Editing a minibinder against a glutamine amidotransferase domain

A protein surface that mixes strands, hydrophobic side chains and scattered charges poses a chemical problem: a binder has to cover the greasy parts while compensating the polar groups it takes away from water. The surface here belongs to the glutamine amidotransferase type-2 domain of glutamine--fructose-6-phosphate aminotransferase [isomerizing] from Leptospira interrogans serogroup Icterohaemorrhagiae serovar copenhageni. Nothing below is measured; the structures and effects on binding are a prediction model's guesses, presumably sensible ones.

Target sequence: CGIVGYAGKKNAESVLVVGLICLEYRGYDSAGIAVLDQGDILVRKSKGKIKDLEAYLREFPAPGNVGIGHTRWATHGEPNQINAHPHTDTNSTVAVVHNGIIENYLELKSQLKKKGHVFQSLTDTEVLPHLLEESKKNGKSNKDSFLELFGKIHGKWAISSVFETEPDRVYFAQDGAPLLIGKGKGEYFLASDISPLTRNCEEVYYVNSGEWGYFSQN

Starting minibinder, 68 residues: SEEEKERVFLELLRKVYAEARAKKDEEIKKNGKPKVYEDGALEPVGVNNKLNMKKIEKEAEELLKKIF

In the starting model, the binder's first helix runs past target Arg199, Ile194 and Tyr206. A short binder strand pairs with the target backbone at Val204, and the second helix begins against target residues 194 to 204. Each variant is made from the best design so far, called the parent, and is compared with it.

The first variant carries D39W, in the binder's first strand, where Asp39 only grazes target Lys143 and Trp212. Affinity is expected to stay about the same, and the edit is not kept. Trp39 lies against target Ile181, Tyr188, Tyr205 and Phe215 and forms a backbone hydrogen bond with Tyr214. The contacts do not explain why so much added packing brings no gain.

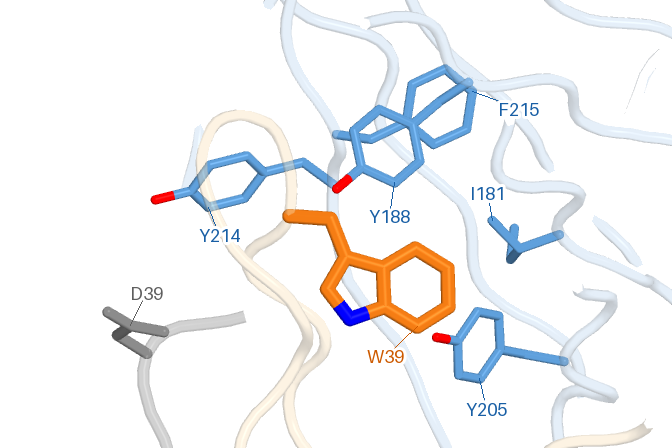
D39W among target Ile181, Tyr188, Tyr205 and Phe215, with the old binder laid onto the new pose, the old side chain gray, the new one orange and target residues blue. Only one of the repeated predictions is pictured each time, with dashes for its possible hydrogen bonds; the description keeps to bonds found in a majority of the models.

L51Y alters the third strand, where Leu51 pairs with the backbone of target Val204 and rests its side chain on Val204 and Tyr206. This edit is expected to reduce affinity. Tyr51 keeps the backbone bond but loses the packing, the pose shifts, and binder Lys24 and Asp25 give up contacts with target Tyr206. The ring probably fits poorly in the space that leucine fills.

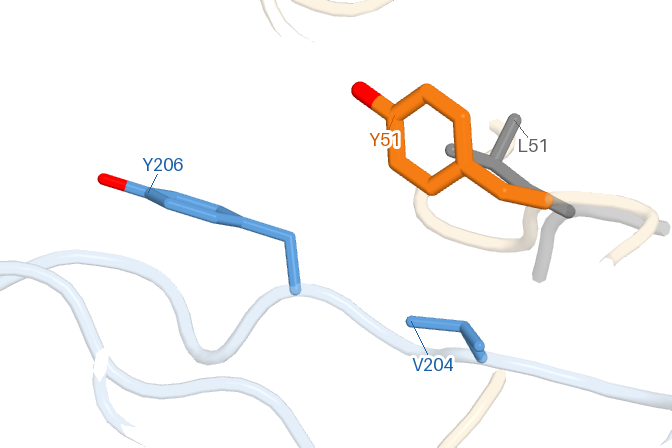
L51Y beside target Val204 and Tyr206.

F9S and L42V come together. Phe9, in the first helix, leans on target Arg199, while Leu42, in the second strand, just brushes Ile181 and Trp212. The pair is expected to reduce affinity. Ser9 has no lasting contact, Val42 only skims target Phe172 and Gly213, and the salt bridge from binder Glu6 to Arg199 disappears. Removing the ring may loosen the helix, though the two edits cannot be separated.

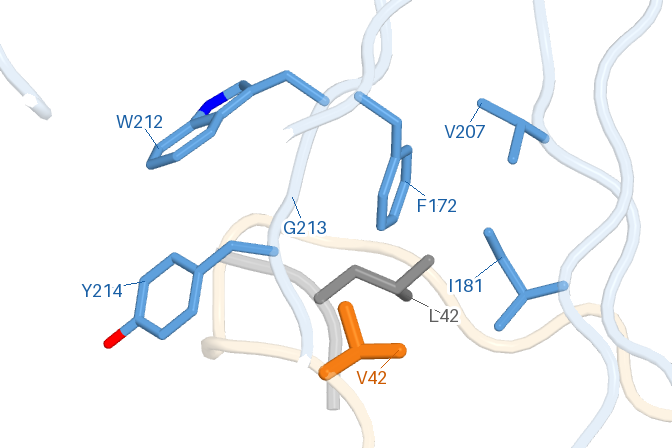
L42V with target Phe172, Ile181, Trp212 and Gly213.

In the second helix, E57P replaces a glutamate that hydrogen bonds to target Thr198 and the backbone of Arg199. A large reduction in affinity is expected. The model cannot place this variant reliably, so there are no new contacts to read. Proline lacks both the carboxylate and a backbone NH, and it plausibly disturbs the helix as well as removing those bonds.

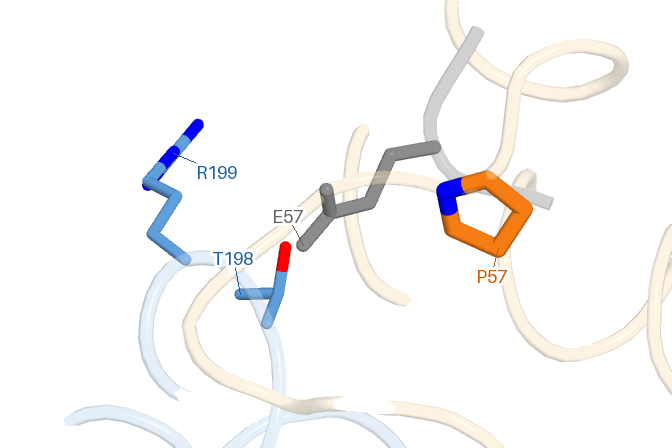
E57P laid onto the parent's pose, near target Thr198 and Arg199.

N49L edits the loop before the third strand. Asn49 sits against target Tyr206 and bonds to its backbone through both main chain and side chain. The variant is expected to have reduced affinity. Leu49 retains the packing and the main-chain bond, but its side chain cannot hydrogen bond, which is the likely cost.

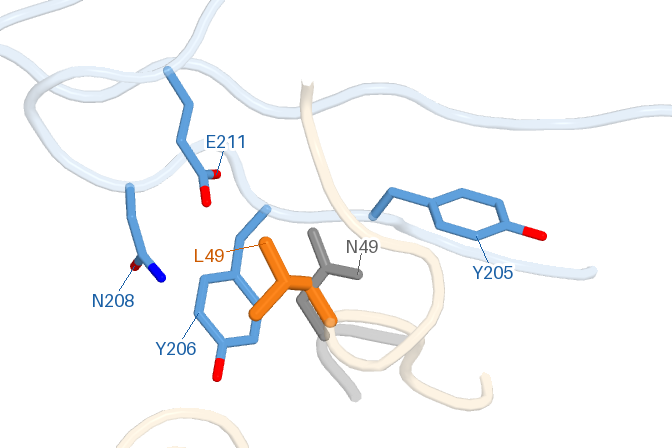
N49L with target Tyr205, Tyr206, Asn208 and Glu211.

L51N returns to the strand leucine that covers target Val204 and Tyr206. It is expected to reduce affinity sharply. Asn51 preserves only the backbone pairing, and binder Lys24 and Asp25 no longer press on Tyr206. Taken with the tyrosine variant, this suggests that the position needs a nonpolar side chain of about leucine's size.

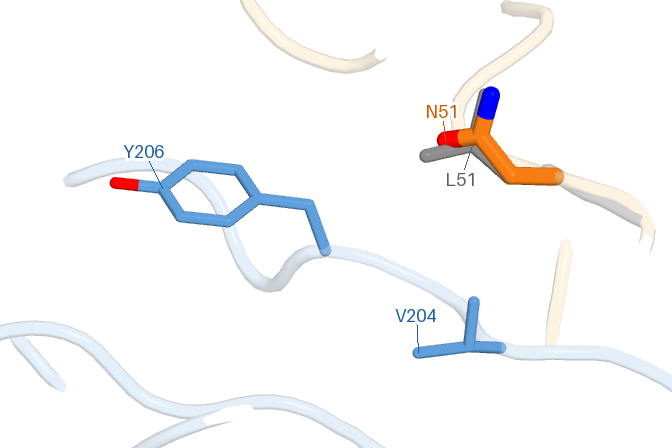
L51N next to target Val204 and Tyr206.

The next variant combines R14Y and L42F. Arg14, in the first helix, touches target Tyr25 and Ile194 and hydrogen bonds to Ser195; Leu42 has only its faint contacts with Ile181 and Trp212. Predicted affinity is essentially unchanged, and the starting design remains the parent. Tyr14 keeps just the Ile194 contact. Phe42 reaches target Ile181, Tyr188 and Tyr205, and both it and binder Gly40 pair with the Tyr214 backbone. Gains along the strand may offset losses on the helix.

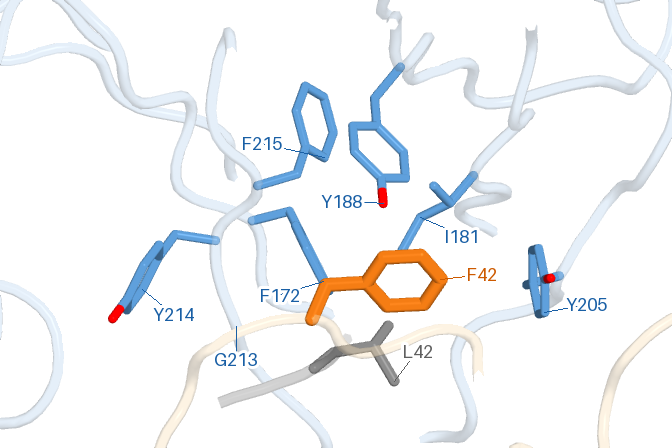
L42F among target Ile181, Tyr188, Tyr205 and Tyr214.

A41G and P44Y change a loop alanine that lightly meets target Tyr214 and a second-strand proline with no consistent contact. Together they are expected to enhance affinity, and this variant becomes the parent. The pose shifts. Gly41 bonds through its backbone to target Tyr188 and the Ser216 backbone. Tyr44 settles against Phe172, Val207 and Glu211, hydrogen bonding to Glu211 and the Tyr206 backbone. Glycine may allow a tighter turn, and replacing proline may help the strand lie along the target, but neither edit is tested alone.

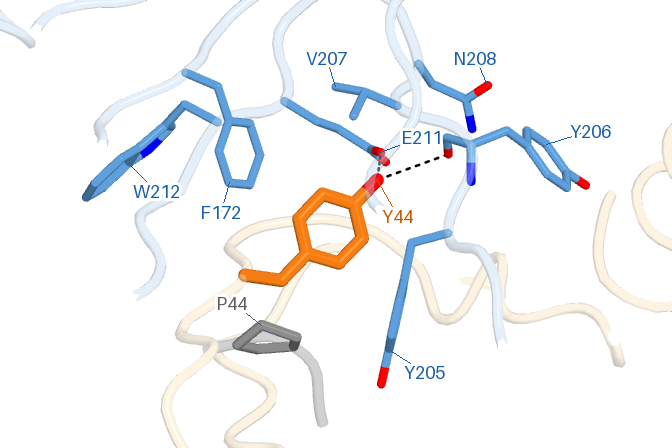
P44Y with target Phe172, Tyr206, Val207 and Glu211, the old binder laid onto the new pose.

Y44F and M53F follow. The first removes the hydroxyl from the tyrosine just described. The second replaces Met53, in the second helix, which contacts target Ile194, Leu197, Thr198 and Cys201 through Val204. Enhanced affinity is expected, and both edits are carried forward. Phe44 gives up the hydrogen bonds, keeps its packing and adds target Tyr205. Phe53 covers nearly the same residues as methionine and retains the backbone bond to Glu202. Binder Glu43 gains a salt bridge to target Lys143, and binder Lys54 a backbone bond to Glu202. The hydroxyl appears dispensable, and a rigid ring may fill the site at 53 better, although each edit's share is unknown.

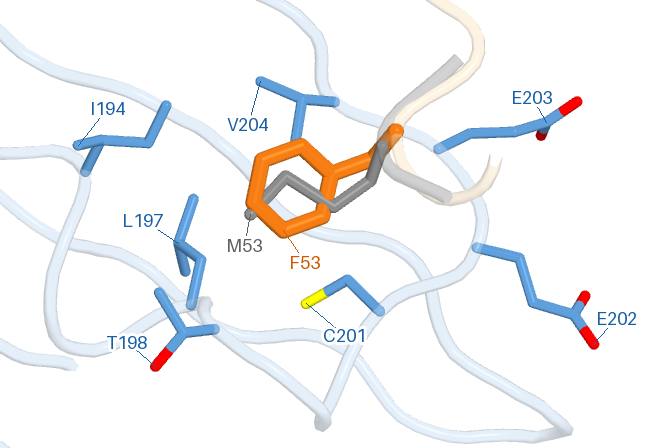
M53F among target Ile194, Leu197, Thr198, Cys201 and Val204.

L13K puts a charge on the first helix, where Leu13 lies against target Ile194 and Thr198. The edit is expected to reduce affinity. Lys13 scarcely reaches Ile194 and Leu197, and binder Glu6 and Phe9 lose target Arg199, which now pairs with binder Glu61. Lysine is probably a poor cover for this largely nonpolar patch.

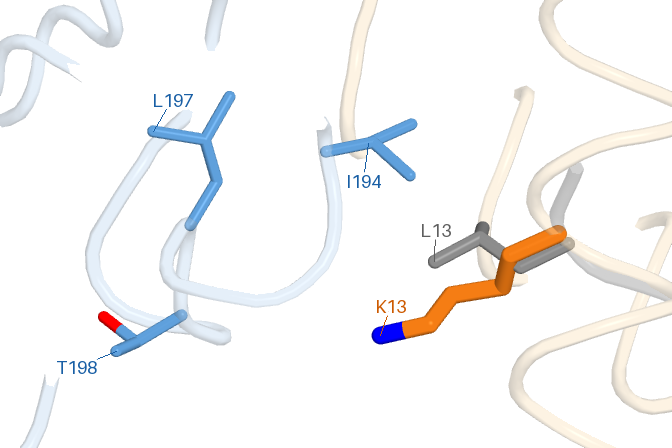
L13K near target Ile194, Leu197 and Thr198.

G41I and L42M alter adjacent residues. Gly41 bonds to target Tyr188 and Ser216, and in the current parent Leu42 nestles among Phe172, Ile181, Tyr188, Tyr205 and Phe215. This combination is expected to reduce affinity greatly. Ile41 touches Tyr188 and Asn218 and keeps the Ser216 bond, but both it and binder Asp39 lose their backbone bonds to Tyr188. Met42 misses Phe172 and Ile181. A branched residue may strain the turn, methionine may fit less snugly, or both.

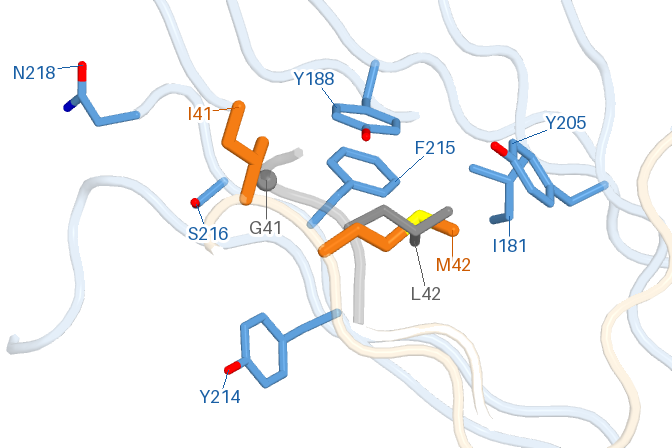
G41I and L42M with target Ile181, Tyr188, Tyr205, Phe215, Ser216 and Asn218.

R14K and E43D both conserve charge. Arg14 now hydrogen bonds to target Tyr25, forms a salt bridge with Asp193 and touches Ile194. Glu43, in the second strand, bridges to target Lys143 and both contacts and hydrogen bonds to Tyr214. The expected result is a steep reduction in affinity. Lys14 holds only the Asp193 bridge, while Asp43 keeps Tyr214 but loses Lys143. Shorter reach is a plausible cause, though the loss cannot be assigned to either edit.

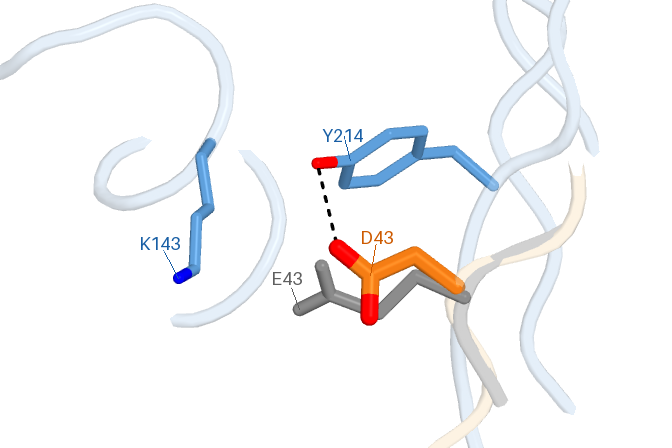
E43D with target Lys143 and Tyr214.

E43Y and V45A change that same glutamate, the partner of target Lys143 and Tyr214, and a second-strand valine that rests on Trp212 and pairs with its backbone. No appreciable change in affinity is expected, so the parent stays. Tyr43 lacks the salt bridge but lies against Trp212 and Tyr214, Ala45 still touches Trp212, and both backbone pairings survive. The Lys143 bridge therefore seems replaceable, perhaps when aromatic packing makes up for it.

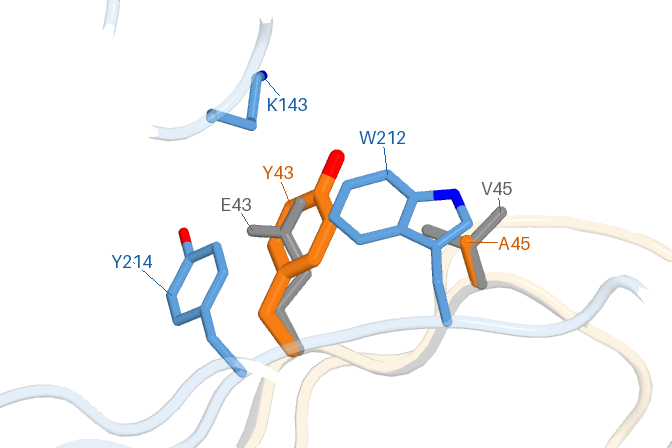
E43Y and V45A beside target Lys143, Trp212 and Tyr214.

K24I and L42V edit a first-helix lysine that touches target Tyr206 and the leucine seated among Phe172, Ile181, Tyr188, Tyr205 and Phe215. They are expected to reduce affinity substantially. Ile24 still meets Tyr206, but Val42 makes no stable contact, and binder Arg14 loses its Asp193 salt bridge and Ile194 packing. The contacts suggest that valine is too short for the hydrophobic cluster, without excluding a cost from Ile24.

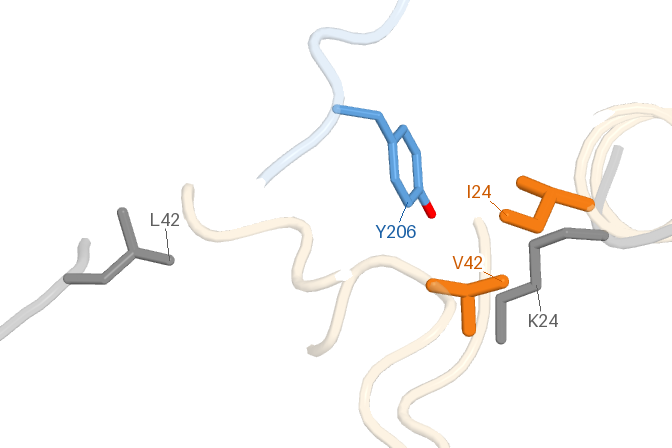
K24I and L42V with target Tyr206, the old binder laid onto the new pose.

N49T revisits the loop asparagine, which retains its packing and hydrogen bonds with target Tyr206 and now also bonds to Glu211. This edit is expected to enhance affinity, giving a new parent. Thr49 stays against Tyr206 and keeps a side-chain bond to its backbone, while the main-chain pairing and the Glu211 bond go. That side-chain bond, which leucine could not make, may be the important one. Why threonine outdoes asparagine is not evident from the contacts.

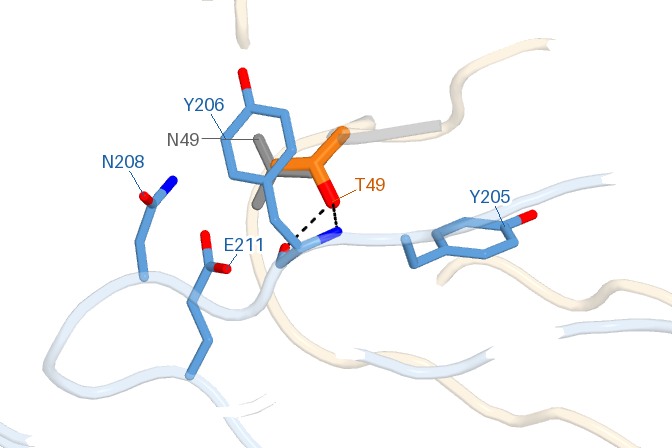
N49T with target Tyr205, Tyr206, Asn208 and Glu211.

L10T changes a first-helix leucine that now only skirts target Ser195 and Thr198. Expected affinity holds level, and the edit is not adopted. Thr10 remains marginally in touch with Ser195. Binder Phe9 and Tyr17 pick up contacts while Arg14 loses one, consistent with a peripheral position that tolerates a smaller, polar residue.

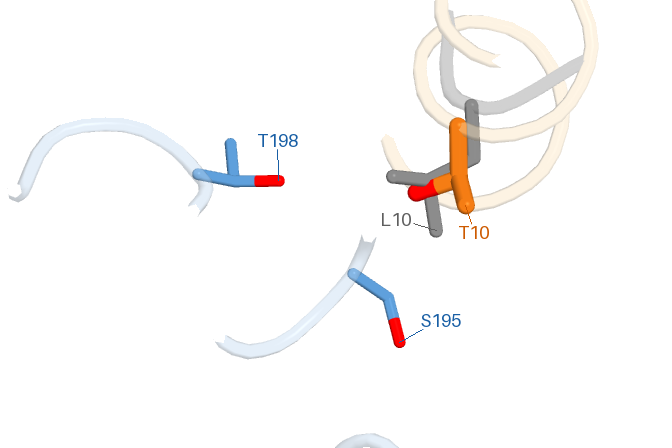
L10T near target Ser195 and Thr198.

R21K swaps a first-helix arginine that lies against target Tyr206. Affinity is predicted to be much the same, and the parent is retained. Lys21 makes the same contact, so the aliphatic stretch common to both side chains is probably enough.

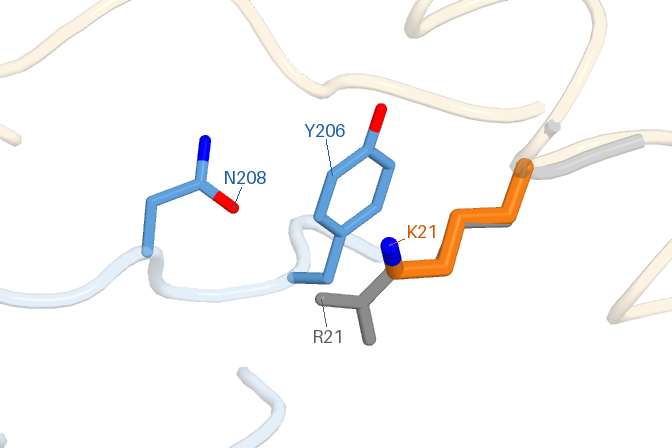
R21K beside target Tyr206 and Asn208.

The best design overall is the N49T variant, which differs from the start by A41G, P44F (by way of tyrosine), N49T and M53F. Together these edits are expected to enhance affinity greatly, and the interface is modelled with confidence.

Final sequence: SEEEKERVFLELLRKVYAEARAKKDEEIKKNGKPKVYEDGGLEFVGVNTKLNFKKIEKEAEELLKKIF

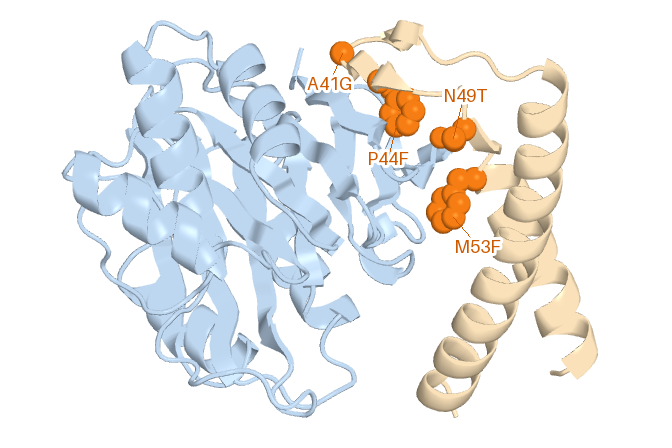
The final complex, with the target pale blue, the binder pale orange and side chains that differ from the start shown as orange spheres.

The predictions favor a binder that pairs its backbone with two stretches of the target, at Trp212, Tyr214 and Ser216 and at Glu202 and Val204, and supports that pairing with well-fitted hydrophobic side chains. On the binder, these are leucine at 42 in the cluster around target Ile181 and Tyr188, phenylalanine at 44 against Phe172 and Val207, leucine at 51 beside Tyr206, and phenylalanine at 53 between Ile194 and Val204. Glycine suits the turn at 41, and position 49 favors a small side chain able to hydrogen bond to the target Tyr206 backbone. On the first helix, the favored pattern is nonpolar Leu13 over target Ile194, with Arg14 reaching Asp193. The preferences at binder positions 14, 41, 42, 44 and 53 rest on paired edits and are less certain.

Binder positions 10 and 21 tolerate the substitutions tried, as do 43 and 45 when changed together to tyrosine and alanine. The predictions disfavor proline at 57, lysine at 13, leucine at 49, and tyrosine or asparagine at 51. Variants with valine at 42, isoleucine at 41 alongside methionine at 42, or shortened charged residues at both 14 and 43 also fare poorly. Neither conserving a charge nor adding contacts is enough to ensure good predicted affinity at this site.